Engineer: The target is a PRC-barrel domain-containing protein from a Thermoplasmata archaeon, possibly just one domain of it.
Target sequence: MPAFKMEDLRNKPVFDNNGVHVGEIILTQQDKKTKLVRIAQLQIDPNLKIKYPNINRSVISLDLNIVSVDPTTKKVSLVKTVEELSSFWK
Starting minibinder: MELSPEEEERRERIERKMREVMILAEALRNMIREEEGDLEDIKEDFREKLEERGVDPEVIEAVLRRVQAEVDAAS

Predicted structure:
Amino acid sequence: MPAFKMEDLRNKPVFDNNGVHVGEIILTQQDKKTKLVRIAQLQIDPNLKIKYPNINRSVISLDLNIVSVDPTTKKVSLVKTVEELSSFWK
Amino acid sequence: MELSPEEEERRERIERKMREVMILAEALRNMIREEEGDLEDIKEDFREKLEERGVDPEVIEAVLRRVQAEVDAAS
Repeated sequence: MPAFKMEDLRNKPVFDNNGVHVGEIILTQQDKKTKLVRIAQLQIDPNLKIKYPNINRSVISLDLNIVSVDPTTKKVSLVKTVEELSSFWK
Repeated sequence: MELSPEEEERRERIERKMREVMILAEALRNMIREEEGDLEDIKEDFREKLEERGVDPEVIEAVLRRVQAEVDAAS
């Protein structure tokens, strides 16, 4: 199970594996015991929906298993590309 | 119908704020529908987000009630 704290993800912009801006994390919930994020809601960048018209959702539950946070830059990235993910965002 | 530049800017600010509220409401619906974790903590994060944007607490509570009712009716 991935282990992210609120400050790692809350309000952060998110980029795909190619560095494409995907959106912003707008709502999160942490587990009170562990203080680790359980749920994160990603608002998809409207410009992304123009380029990938099969994306119909504006807000999705972010799969934390595909998320990485760079320990130096703190950049939040996905280990997959928008092309690989777009069908799950219908 | 004619709006002054000042009235048009005010209208645009109101519309932008409303879109932000609706997007956060959709995020809240997703989290409640999943029924995972402590719903009161999820609602509190939602409140904090809207308070940061200057939304009236009475409006925040009305949105919370409506979203919960919508999710309850869909189940």

Analyst: All structures and effects on binding here are computed predictions, not measurements.

Engineer: What does E2N do? The binder's E2 sits in a loop, with no lasting target contact.

Analyst: Predicted affinity is essentially unchanged. The asparagine also stays clear of the target.

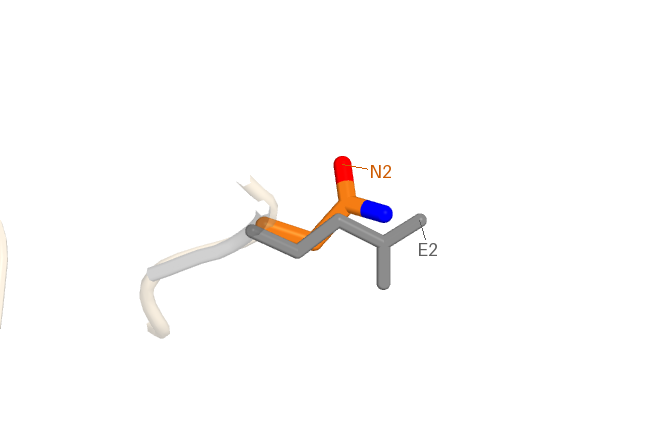
E2N, with no target residue near enough to draw; close-ups show the old side chain in gray, the new in orange and target residues in blue. Only one of the repeated predictions is pictured each time, with dashes for its possible hydrogen bonds; the text follows the consensus of the predictions, so the two can differ.

Engineer: And K49R, in the binder's second helix? The lysine hydrogen-bonds to target N11 and the I26 backbone.

Analyst: It comes out level in the prediction. Arginine lies against target L27, but keeps a positive charge near target R10. We retain lysine.

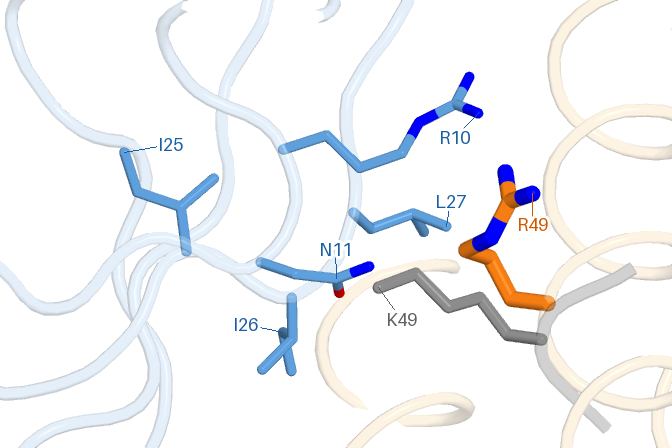
K49R beside target R10, N11, I26 and L27.

Engineer: What about K49A, replacing that same hydrogen-bonding lysine?

Analyst: This variant comes out ahead in the prediction and becomes the working design. Alanine only grazes target I26 and L27, while the salt bridge from binder D45 to target R10 gives way to one from binder E52. Removing a long, positive side chain near R10 may be worth more than its hydrogen bonds.

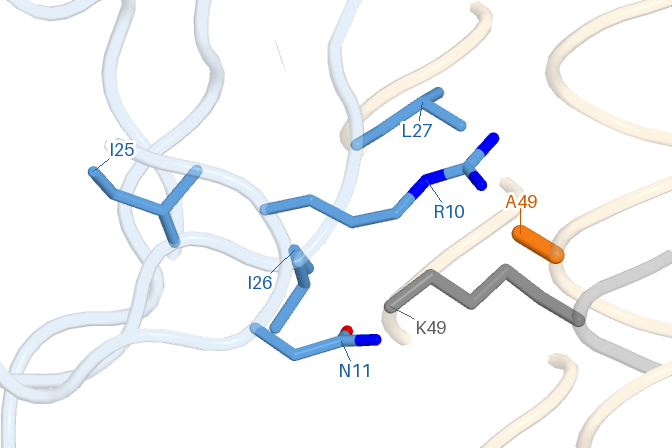
K49A beside target R10, N11, I26 and L27.

Engineer: In the first helix, binder E26 rests against target V59. How does E26L fare?

Analyst: Predicted affinity holds steady. Leucine meets the same valine, with no apparent benefit from being more hydrophobic, so glutamate stays.

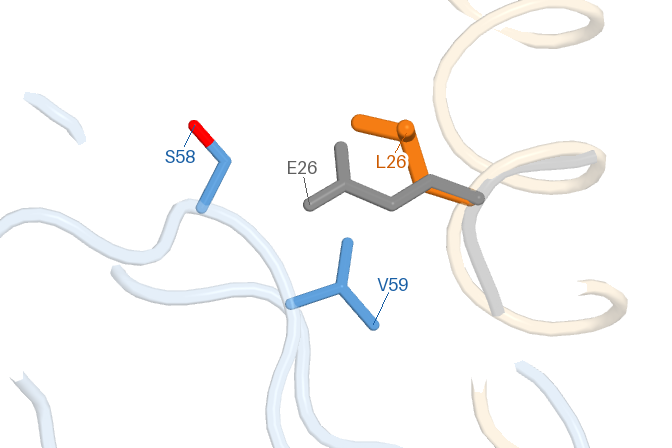
E26L with target S58 and V59.

Engineer: What happens with D38Q? That binder loop residue currently just brushes target Q29.

Analyst: Predicted affinity decreases, so we keep aspartate. Glutamine hydrogen-bonds to Q29 and contacts target R38, which doesn't explain the drop. Losing a negative charge near that arginine might.

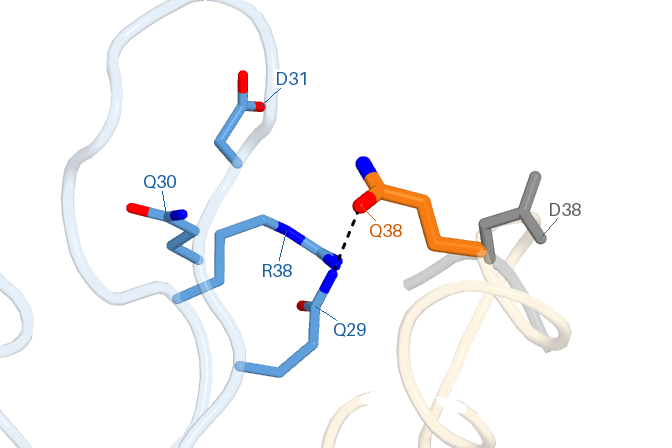
D38Q with target Q29, Q30, D31 and R38.

Engineer: How about I23V, where the binder's first helix leans on target Q43?

Analyst: The prediction shows no real difference, and isoleucine stays. Valine reaches target I26 as well as Q43, so either branched side chain seems to fit.

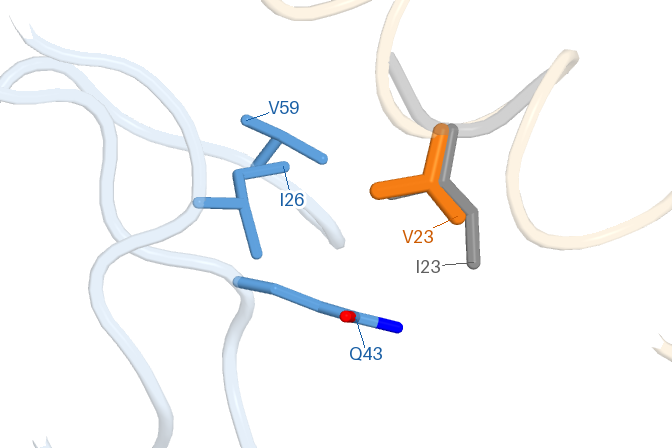
I23V with target I26, Q43 and V59.

Engineer: Binder E48, in the second helix, forms a salt bridge with target R10. What does E48N do?

Analyst: It ties with the working design in the prediction and isn't adopted. Asparagine hardly reaches R10, suggesting that the bridge contributes little.

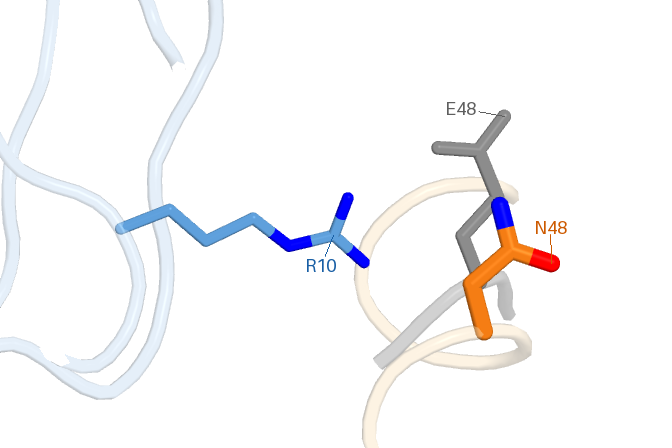
E48N near target R10.

Engineer: Further along that helix, R53 skims target N11, E24 and I26. What about R53Q?

Analyst: Predicted affinity increases greatly, making this the working design. The binder shifts, and glutamine hydrogen-bonds to the target backbone at I26 and T28. Binder E26 gains backbone bonds to target S58 and V59, while binder L24 and A27 lose contact with target L27. A neutral amide can both donate and accept hydrogen bonds, which probably suits this exposed strand edge.

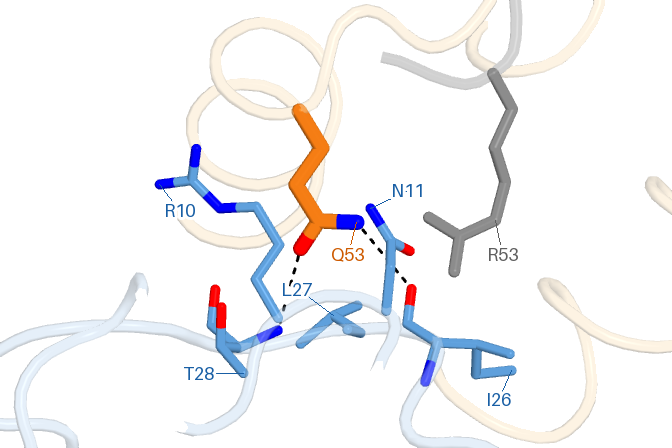
R53Q with target R10, I26, L27 and T28, the old binder laid onto the variant's pose.

Engineer: Binder E48 now pairs with target K32. How does E48F compare?

Analyst: The prediction is about even, so glutamate remains. Phenylalanine finds no stable partner, and binder E26 loses its bonds to target S58 and V59. Neither those nor the K32 bridge appear essential.

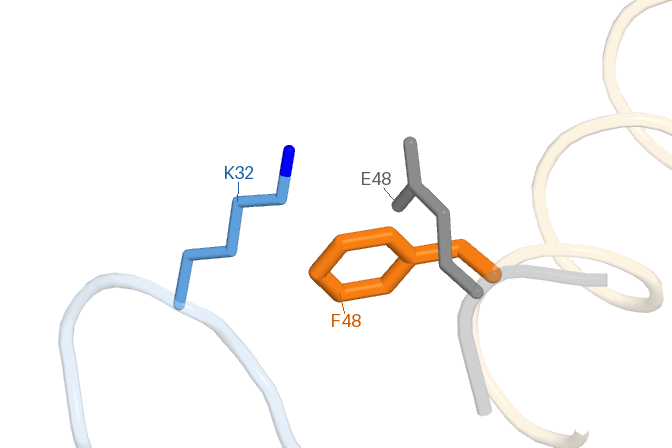
E48F near target K32.

Engineer: In this pose, M31 in the binder's first helix only lightly contacts target L27, Q29 and Q41. What does M31I do?

Analyst: It comes out ahead in the prediction and joins the working design. Isoleucine settles against target I39 and Q41, and binder D45 switches its salt bridge from target R38 to K32. The shorter, less flexible side chain plausibly fits these strands more snugly.

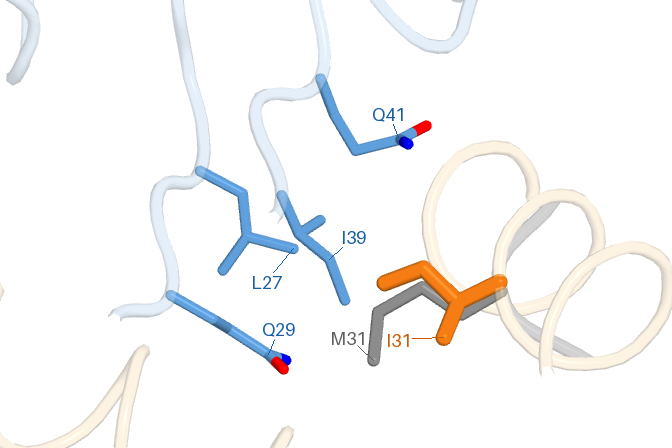
M31I with target L27, Q29, I39 and Q41.

Engineer: What about E52Q, at the binder's salt bridge to target R10?

Analyst: Predicted affinity scarcely moves, and we keep glutamate. Glutamine makes only glancing contact with target M6, R10 and Q30, so this charge pair looks dispensable too.

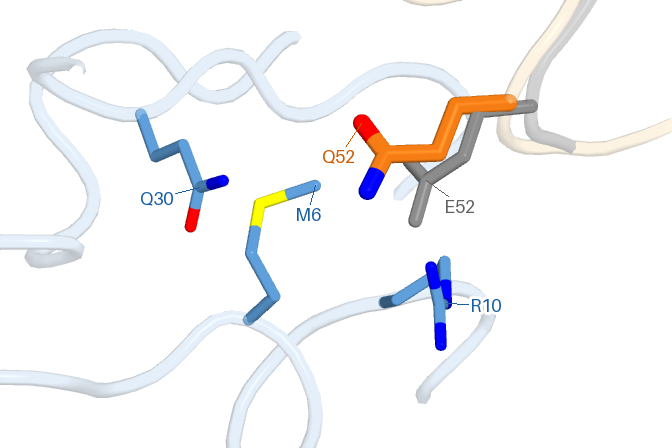
E52Q with target M6, R10 and Q30.

Engineer: Binder N30, in the first helix, hydrogen-bonds to target Q41, R57 and the V59 backbone. How does N30Y fare?

Analyst: It falls far behind in the prediction and is dropped. The binder can't be placed reliably, so its new contacts are unknown. A bulky ring probably cannot fit here or reproduce the small amide's bonds.

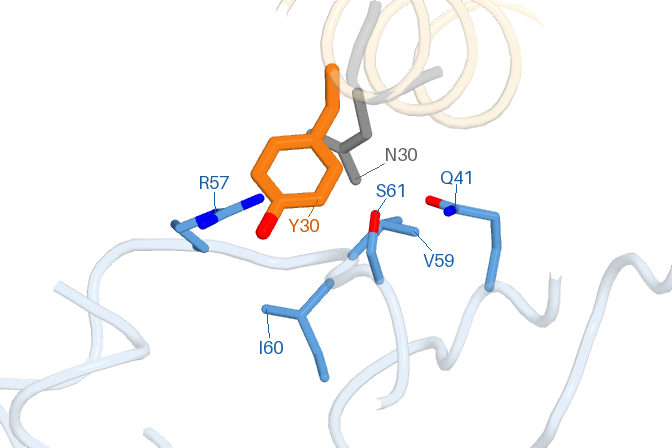
N30Y with target Q41, R57, V59 and S61, the variant laid onto the earlier design's pose.

Engineer: And L50Y, in the second helix? The leucine nestles against target L27.

Analyst: Predicted affinity decreases sharply, so leucine stays. Tyrosine still meets L27, but binder I31, A49 and E52 lose their contacts with target Q41, Q29 and R10, respectively. The larger ring may wedge the surfaces apart.

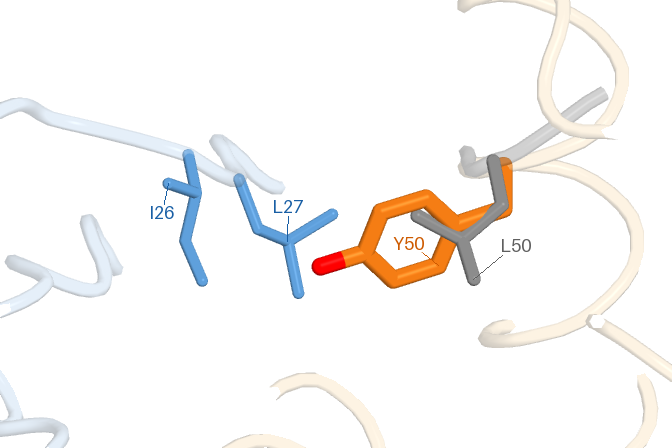
L50Y with target I26 and L27.

Engineer: What does Q53R do with I31 in place? The binder's glutamine bonds to the target backbone at I26 and T28.

Analyst: That variant comes out far behind in the prediction, and Q53 stays. Arginine trades those bonds for a salt bridge with target E24, and binder E26 loses its hold on target S58 and V59. As in the earlier comparison, anchoring to the backbone seems the more valuable role.

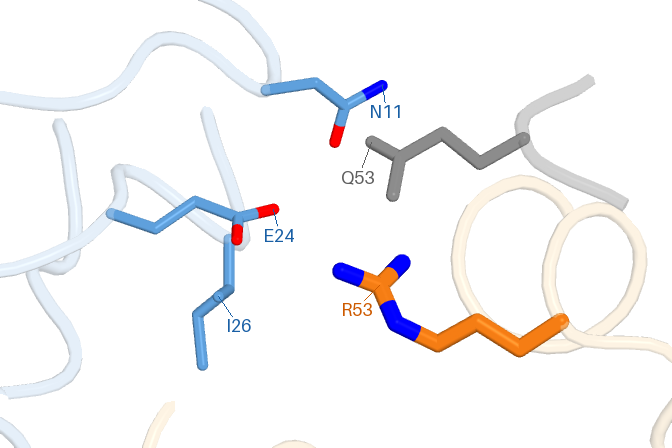
Q53R with target N11, E24 and I26, the old binder laid onto the variant's pose.

Engineer: How about D45E? This second-helix aspartate forms a salt bridge with target K32.

Analyst: There is a large decrease in predicted affinity, so we keep aspartate. Glutamate pairs with target R38 instead, while binder A49, L50 and E52 lose contact with target Q29, L27 and R10, respectively. With the charge unchanged, the extra length probably unseats this helix.

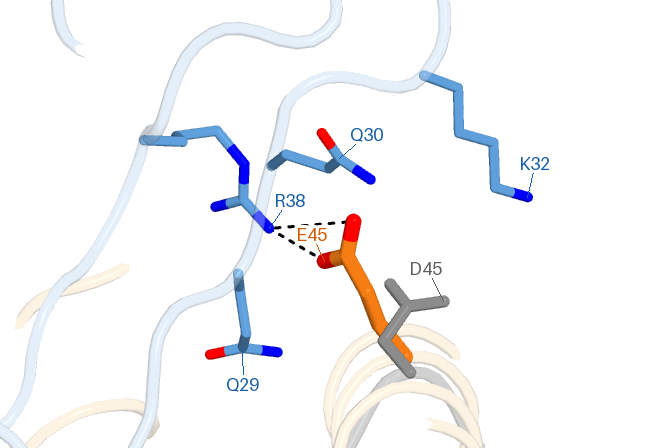
D45E with target Q29, Q30, K32 and R38.

Engineer: What about E48D, where the binder's glutamate also pairs with target K32?

Analyst: It is level in the prediction and isn't carried forward. Aspartate holds no lasting contact, again suggesting that position 48 matters little.

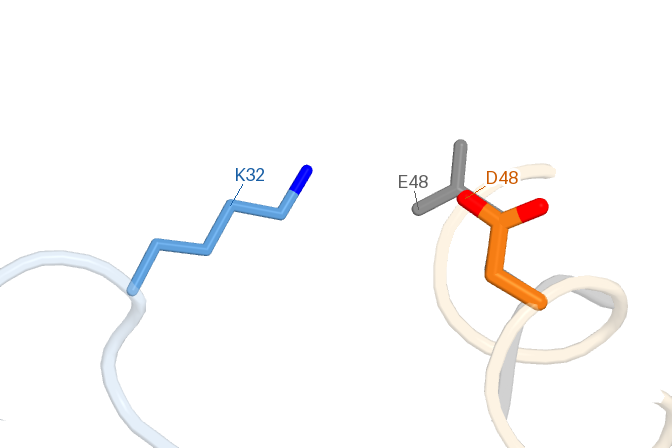
E48D near target K32.

Engineer: Which design is best overall?

Analyst: M31I+K49A+R53Q comes out far ahead of the start in the prediction, with a confidently modelled interface.
Final sequence: MELSPEEEERRERIERKMREVMILAEALRNIIREEEGDLEDIKEDFREALEEQGVDPEVIEAVLRRVQAEVDAAS

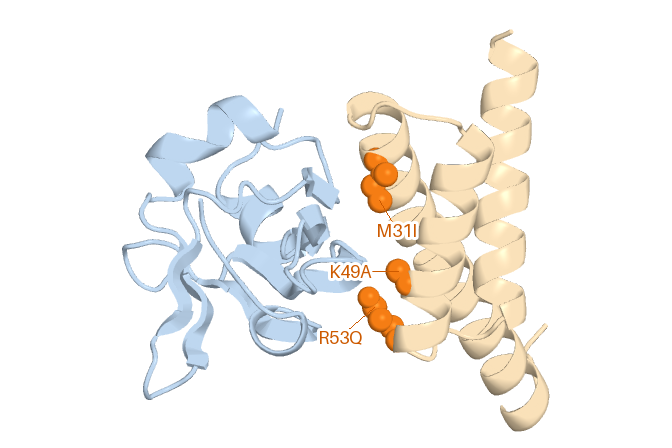
The final complex, target in pale blue and binder in pale orange, with side chains that differ from the start as orange spheres.

Engineer: What does this target want from a binder?

Analyst: The predictions favor compact side chains fitted closely to its strands. In the binder's first helix, that means a small amide at 30 for target Q41, R57 and the V59 backbone, and isoleucine at 31 against target I39 and Q41. In the second, they favor glutamine at 53 for the target's I26 and T28 backbone, leucine at 50 against target L27, alanine at 49, and the short aspartate at 45 facing target K32.

They disfavor tyrosine at binder positions 30 and 50, long positive side chains at 49 and 53, glutamate at 45 and glutamine in place of D38. Binder positions 2, 23, 26, 48 and 52 tolerate the changes tried, so a modelled salt bridge alone is weak evidence that a residue matters.